User: The target is the Microcin J25-processing protein McjB C-terminal domain-containing protein from Turicibacter.

Target sequence: MPKLKVFIRLGLVKQWLLIRVFILSGIYRFKMLYLPFKYLKKQMGVAKSESKKEVPLSYYEEARSIRNIVLLVCKHTPWESKCLVQALLVQHFLKRKGIATTLYLGVNKDKQDHLMAHAWIRCGEMIVTGQYEKDHFIEVAKFSNESLI

Starting minibinder: QKKMSEKKVKKLVKKIKELMEKKDDDDDIIEELAELVIELVYQFIVFGPYDLAKVGLSADEFEKVLKRVKKN

Structure prediction before any mutation:
Amino acid sequence: MPKLKVFIRLGLVKQWLLIRVFILSGIYRFKMLYLPFKYLKKQMGVAKSESKKEVPLSYYEEARSIRNIVLLVCKHTPWESKCLVQALLVQHFLKRKGIATTLYLGVNKDKQDHLMAHAWIRCGEMIVTGQYEKDHFIEVAKFSNESLI
Amino acid sequence: QKKMSEKKVKKLVKKIKELMEKKDDDDDIIEELAELVIELVYQFIVFGPYDLAKVGLSADEFEKVLKRVKKN
């Protein structure tokens, strides 16, 4: 069983982090399916505001580390852990490190005139998750938690 | 959950269209439109995609809504 062997070889700190990401992804999916948007909207931050683009280099190292863990865990959840779940996870763990982010919602139209909607998240000048959506979607809304850190 | 979301989406579209009939760019109208658009987009993220024509909003109409909200 290669996945269990990889997990066991991780240090205790990383094992705990993977577990926390896994559980929180489920909590966010539950909130998205069953709770009014206003509860998640409050967490996302202040509407129409942005976090700073100039940030210490260490923030990018933290953002890359959290991105990799979030993307890894989200591939293996039994529930849908798509762009918004990933953005909320990144936001949560960076906030706990005192690192502000900006979460974006955007839209695009596919070939069949269906509206596609997605989310992405930025730390400094880095799109932590959702780079493809940032490049191909029209921004509709943004939320920053900088004033809440 | 998707059926409940579809009903909510149709209600949101109806409200958006009613506000779009008001030609006045009053701050209260623009803010209400912006809030409805965000709620609509959230429903699409969680439960989408949706065929816009089926829920009563053409792609052209939605672009007009976005332009009006972003212009102000």

Model: All structures and binding outcomes here are computed predictions, not measurements.

User: Does the binder mutant with F to E at position 44 and I to R at position 45 represent an improvement in binding?

Model: No, a large predicted regression, so the starting design remains the template. In binder helix 2, F44 rests on target L115, and I45 nestles among target L84, L105, A117 and H118. After mutation the pose shifts: R45 finds no stable partner, while E44 pairs with target R29 but lies near the target's like-charged E80. Charges probably suit this largely nonpolar patch poorly.

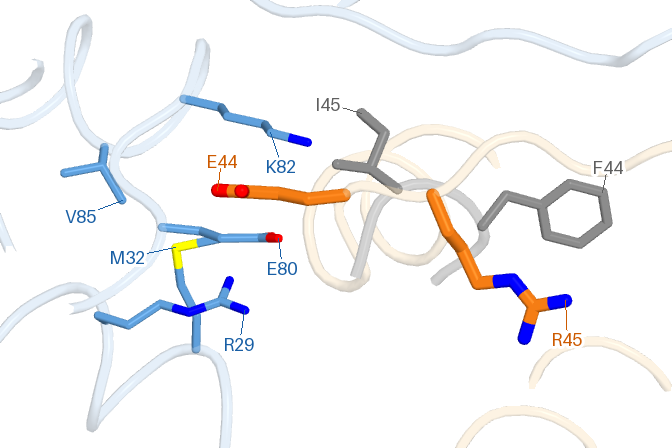
I to R at position 45 and F to E at position 44 near target R29, M32, E80 and K82, with the old binder laid onto the new pose (old side chains gray, new orange, target residues blue). Dashes in these pictures mark polar contacts in a single prediction; a bond that most other predictions lack is treated as absent in the text.

User: Quick question: do I to V at position 38 and V to R at position 41 make it bind better?

Model: No, it is predicted to bind far worse. In the template's helix 2, I38 meets target F37, A141 and F143, and V41 meets target V107 and V140. The mutant cannot be placed reliably, so a mismatch between arginine and this greasy surface is only a guess.

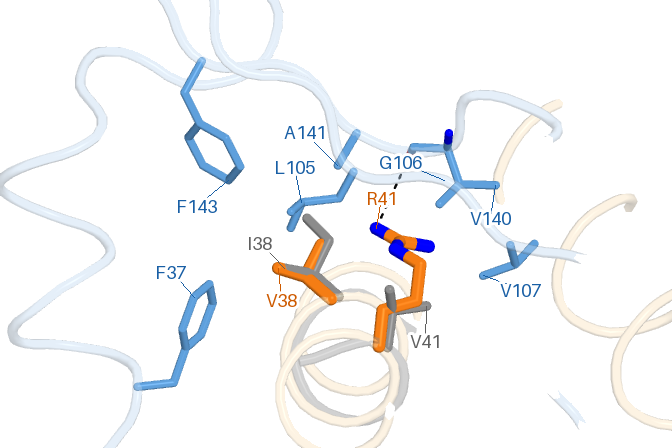
V to R at position 41 and I to V at position 38, with target F37, V107, V140 and F143.

User: True or false: I to V at position 45, V to L at position 46 and F to Y at position 47 change binding very little.

Model: False; predicted binding deteriorates. The shorter V45 keeps target L84 and A117 but loses L105 and H118, suggesting an underfilled pocket. Binder L46 still meets target M32, while Y47 gives up target L33, which may also matter.

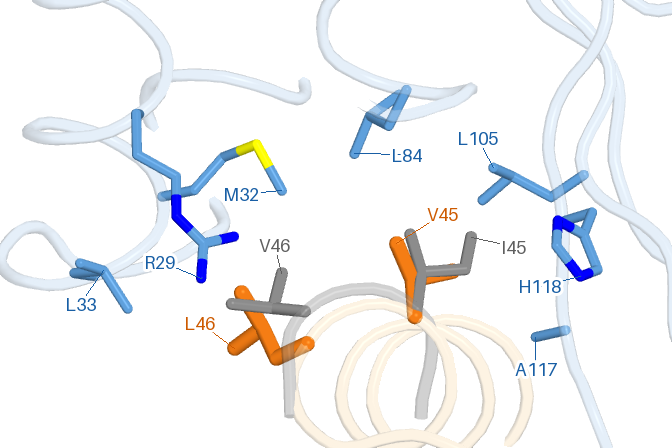
I to V at position 45 and V to L at position 46, with target M32, L84, L105 and A117.

User: Are Q to G at position 1 and E to D at position 35 an improvement?

Model: No; predicted binding is neither better nor worse. The binder's tip loses a seemingly dispensable contact with target Y34. In helix 2, the shorter D35 preserves the salt bridge to target K41.

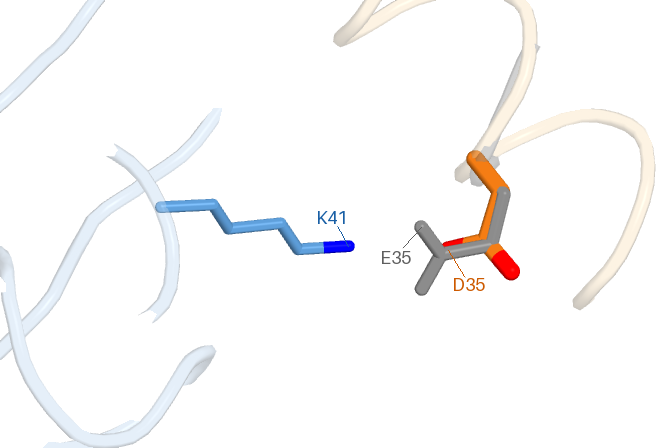
E to D at position 35, with target K41.

User: Do Q to L at position 1, E to D at position 39 and Y to H at position 42 make it bind better?

Model: No, it is expected to bind worse. Binder Y42, in helix 2, spans target M32, F37, L40 and L84. Histidine keeps F37 and hydrogen-bonds to the M32 backbone, but its smaller, more polar ring probably covers this patch less well. Binder L1 retains target Y34, and position 39 stays peripheral.

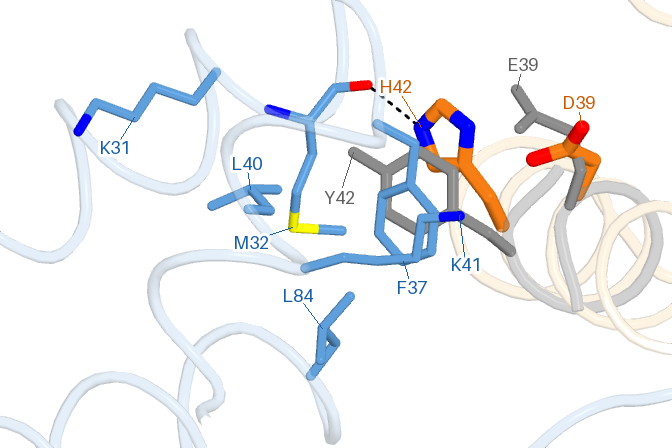
Y to H at position 42 and E to D at position 39, with target M32, F37, L40 and L84.

User: True or false: V to T at position 41 and P to S at position 49 hardly change binding.

Model: True, as modelled. Threonine, shaped much like valine, keeps target V107 though it loses V140. In the binder's loop, S49 settles against target M116, which proline only grazes.

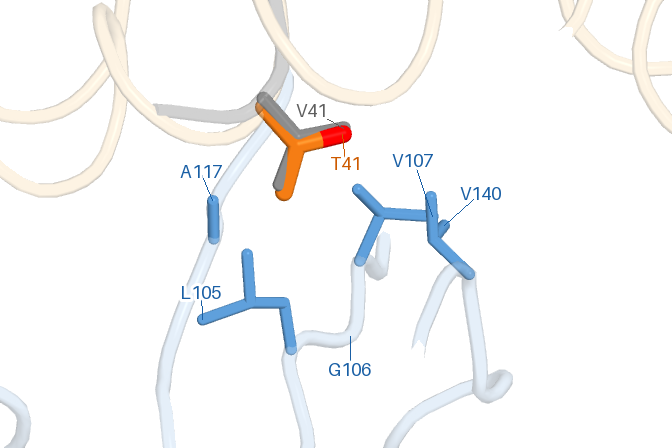
V to T at position 41, with target L105, V107 and V140.

User: Is the mutant with F to L at position 47, Y to M at position 50 and L to Y at position 52 an improvement?

Model: No; predicted binding is about level. In the binder's loop, Y52 spreads along target Q112 to L115 and adds a backbone hydrogen bond with D113. Binder M50 keeps its backbone bond to target L115, but L47 loses target L33. Gains and losses may cancel.

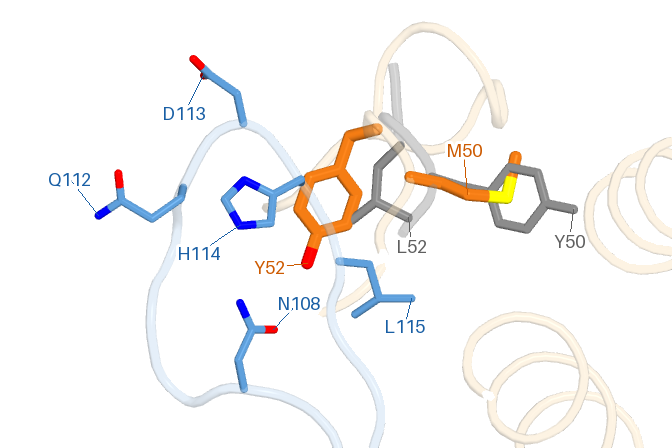
L to Y at position 52 and Y to M at position 50, with target Q112 to L115.

User: Quick question: do S to A at position 5 and I to T at position 38 strengthen binding?

Model: No, predicted binding stays about the same. Position 5, in helix 1, has no lasting partner either way. T38, branched like isoleucine, keeps target F37, A141 and F143, so a small polar group seems acceptable there.

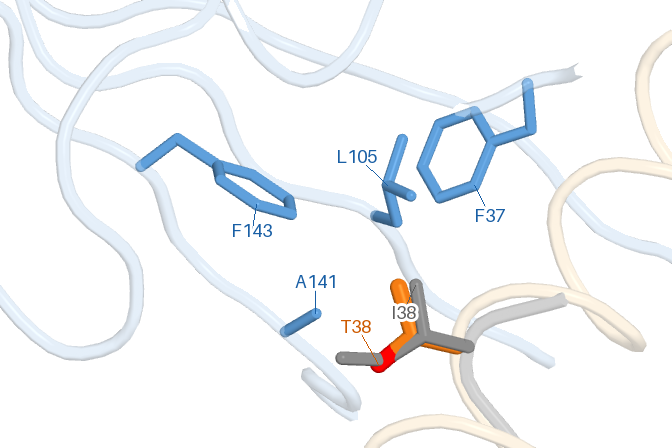
I to T at position 38, with target F37, A141 and F143.

User: True or false: E to D at position 31 and A to D at position 59 change binding very little.

Model: True, by prediction. Binder D31, in helix 2, maintains the salt bridge with target K48. In helix 3, D59 lands near the target's like-charged D113, without evident cost.

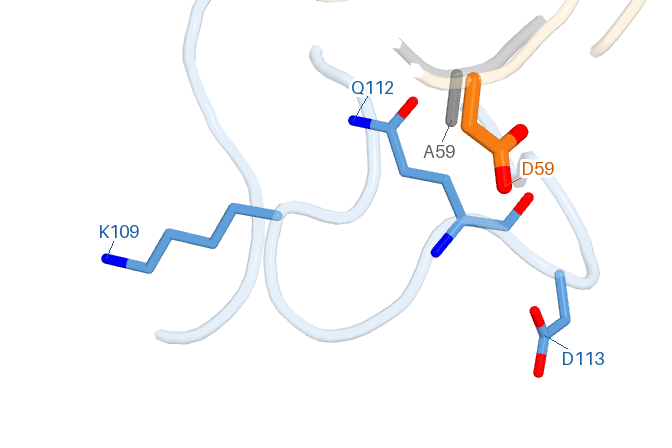
A to D at position 59, with target K109, Q112 and D113.

User: Do E to A at position 35, L to F at position 52 and L to M at position 66 represent an improvement?

Model: No; computed binding is neither better nor worse. A35 forfeits the salt bridge to target K41, and F52 slips off target L115, suggesting neither contact is essential. In helix 3, M66 offers target V140 another nonpolar partner.

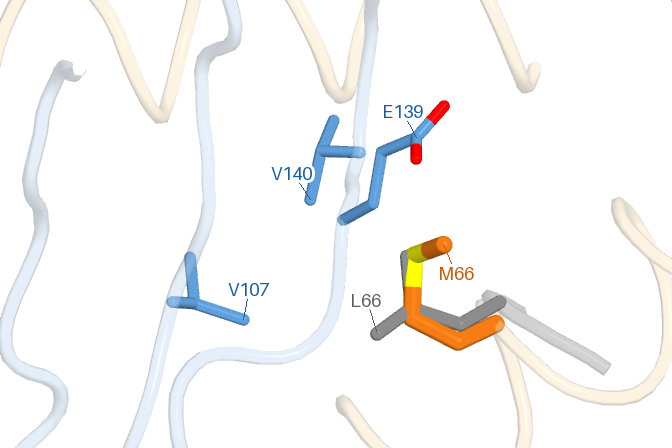
L to M at position 66, with target V107, E139 and V140.

User: Does it bind better with I to E at position 38, I to F at position 45 and F to A at position 62?

Model: No, it is predicted to bind worse. E38 trades target F37 and F143 for a salt bridge with K41, and A62, in helix 3, loses target V107 and L115. Binder F45 additionally reaches target C83 and A119. The lost nonpolar contacts may outweigh that, though the ring's own effect is unresolved.

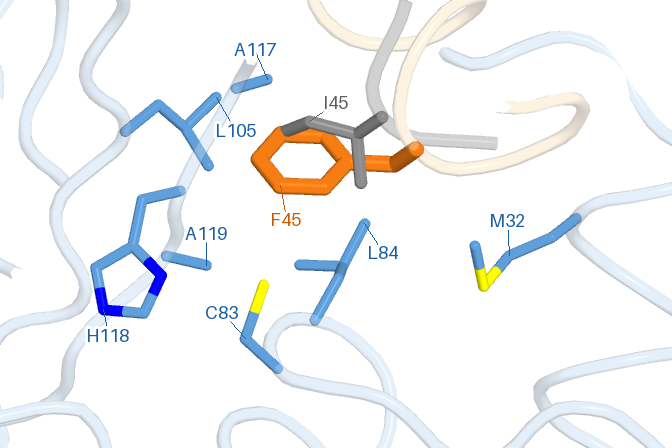
I to F at position 45, with target C83, L84, L105 and A119.

User: True or false: Y to E at position 42, V to R at position 46 and K to P at position 70 change binding very little.

Model: False; predicted binding deteriorates sharply. E42 retains only target F37 from tyrosine's hydrophobic patch, plausibly a major cost, although R46 hydrogen-bonds to the backbone of target M32 and L33. P70 loses the bond to target E139 and may disturb helix 3.

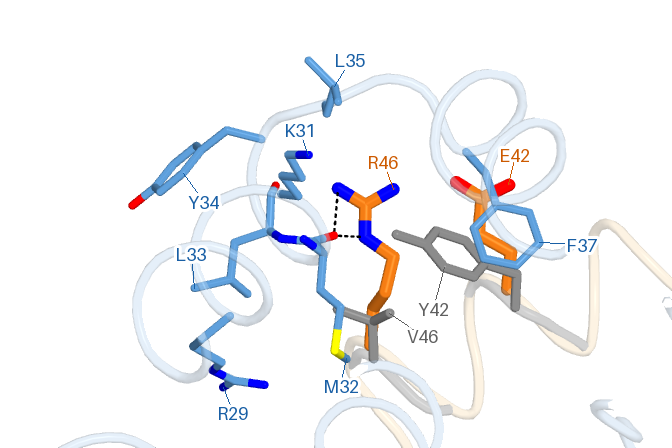
V to R at position 46 and Y to E at position 42, with target M32, L33 and F37.

User: Are V to T at position 41, I to L at position 45 and Y to F at position 50 an improvement?

Model: No; predicted binding roughly matches the template. Binder T41 and L45 keep their predecessors' partners, consistent with their similar sizes. F50 loses the backbone bond to target L115 with no apparent penalty.

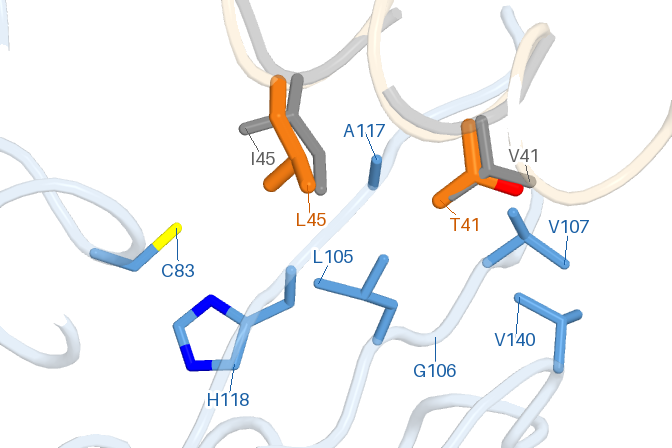
I to L at position 45 and V to T at position 41, with target L105, V107, A117 and V140.

User: Quick question: do V to T at position 46 and K to A at position 70 help binding?

Model: No, modelled binding stays about the same. T46 still leans on target M32 and adds a hydrogen bond through its backbone to target R29. A70 drops the bond to the target's E139 backbone, which appears expendable.

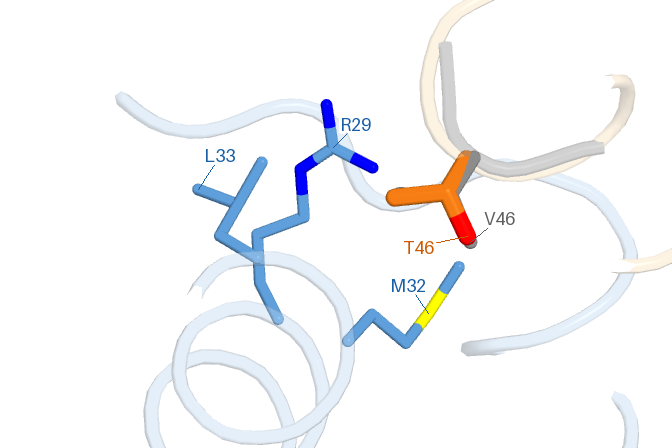
V to T at position 46, with target R29, M32 and L33.

User: True or false: compared with the template, E to L at position 35 and I to L at position 45 change binding very little.

Model: True, in the predictions. L35 cannot form the salt bridge with target K41. L45 holds target L84, A117 and H118, though not L105, so leucine again seems adequate in this pocket.

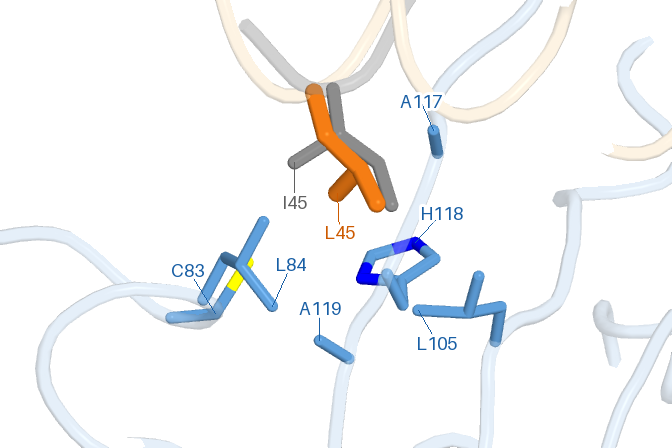
I to L at position 45, with target L84, L105, A117 and H118.

User: Does the mutant with A to D at position 34 and F to Y at position 44 represent an improvement?

Model: Yes, a predicted improvement, and it becomes the template. In helix 2, D34 forms a salt bridge with target K48 where alanine has no partner, and Y44 stays against target L115. Binder S58 and A59 gain hydrogen bonds with target D113, while the bridge to target K41 disappears. The new polar contacts may explain the gain, but neither mutation can be credited alone.

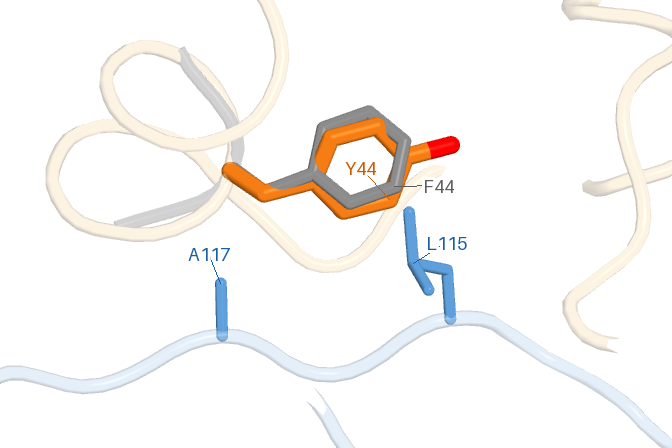
F to Y at position 44, with target L115 and A117.

User: Do E to K at position 39, Y to W at position 44 and K to F at position 70 make this template bind better?

Model: No, it is expected to bind worse. W44 adds target A117 and a bond to the L115 backbone, yet binder S58 and A59 lose their bonds with target D113, perhaps displaced by the bulkier ring. K39 only brushes target F37, where glutamate sits snugly, and F70 swaps the bond to target E139 for contact with V140.

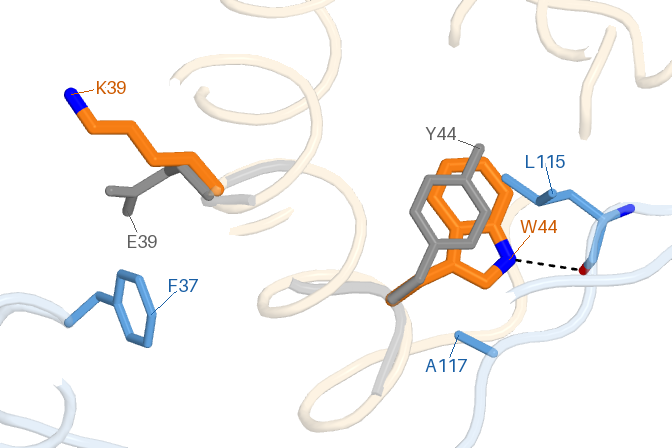
Y to W at position 44 and E to K at position 39, with target F37, L115 and A117.

User: True or false: Q to G at position 1 and E to L at position 63 hardly change binding.

Model: True, as computed. G1 again lets go of target Y34. In helix 3, L63 replaces an unengaged glutamate but only skims target V107 and I138, probably burying little surface.

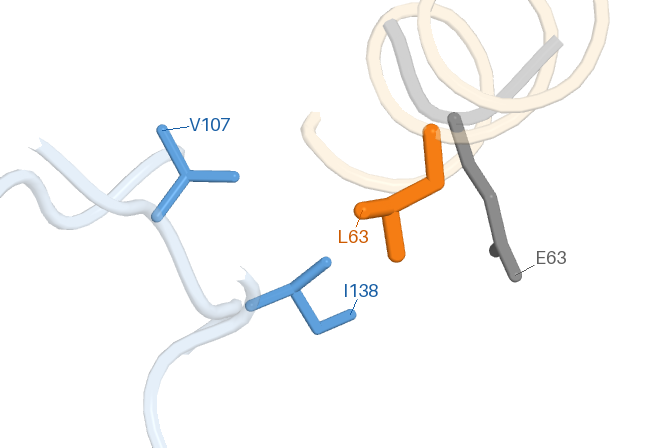
E to L at position 63, with target V107 and I138.

User: Are I to T at position 38, V to T at position 41 and E to L at position 63 an improvement?

Model: Yes, a predicted improvement, and all three are kept. T38 retains target F37 and A141, T41 adds target L105 to V107 and V140, and L63 lies at the fringe. Binder V37 gains target V140 and binder I45 gains target A119, suggesting that helix 2 seats more closely. Each mutation also appears in an earlier neutral mutant, so the benefit may depend on the combination or on this template.

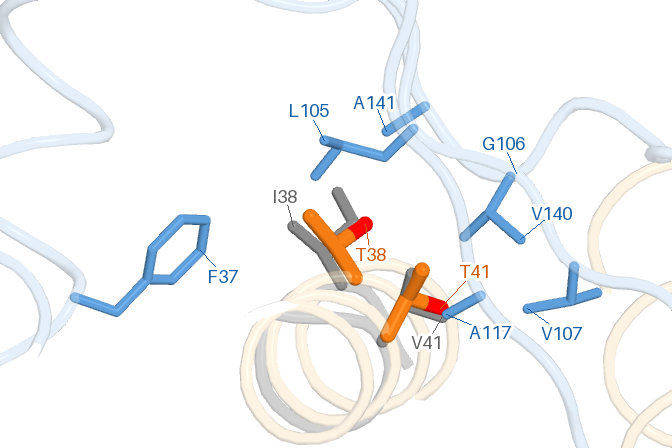
V to T at position 41 and I to T at position 38, with target F37, L105, V107 and V140.

User: Which design is best overall?

Model: That last mutant, predicted to bind far better than the start. It carries A to D at position 34, I to T at position 38, V to T at position 41, F to Y at position 44 and E to L at position 63.

Final sequence: QKKMSEKKVKKLVKKIKELMEKKDDDDDIIEELDELVTELTYQYIVFGPYDLAKVGLSADEFLKVLKRVKKN

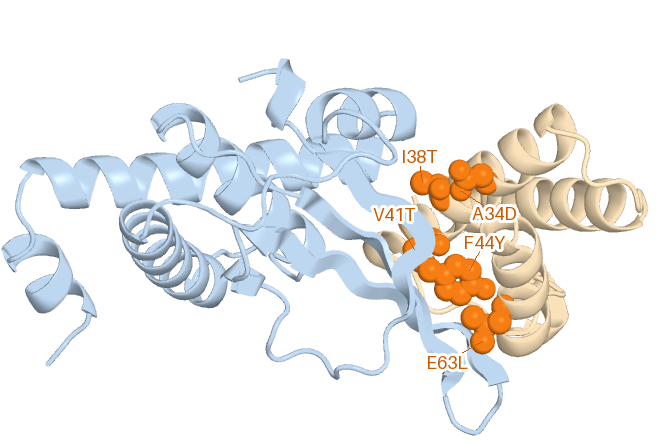
The whole final complex, target pale blue and binder pale orange, with side chains that differ from the start as orange spheres.

User: What does this target want from a binder?

Model: The predictions favor an uncharged, closely fitting core along binder helix 2, although grouped mutations make each preference an inference. Position 45 suits isoleucine or leucine against target L84 and A117. Position 42 favors tyrosine over histidine or glutamate beside target F37 and L40. Positions 38 and 41 suit compact branched side chains, including threonine, and position 44 suits tyrosine or phenylalanine on target L115. In helix 3, phenylalanine at 62 and leucine or methionine at 66 cover target V107 and V140.

At the rim, the favored designs pair an aspartate at 34 with target K48 and hydrogen-bond to target D113, while binder positions 1, 35, 50 and 52 tolerate change. The predictions argue against charges at 38, 41, 42, 44 and 45 and, more tentatively, against shrinking 45 or 62 or placing tryptophan at 44.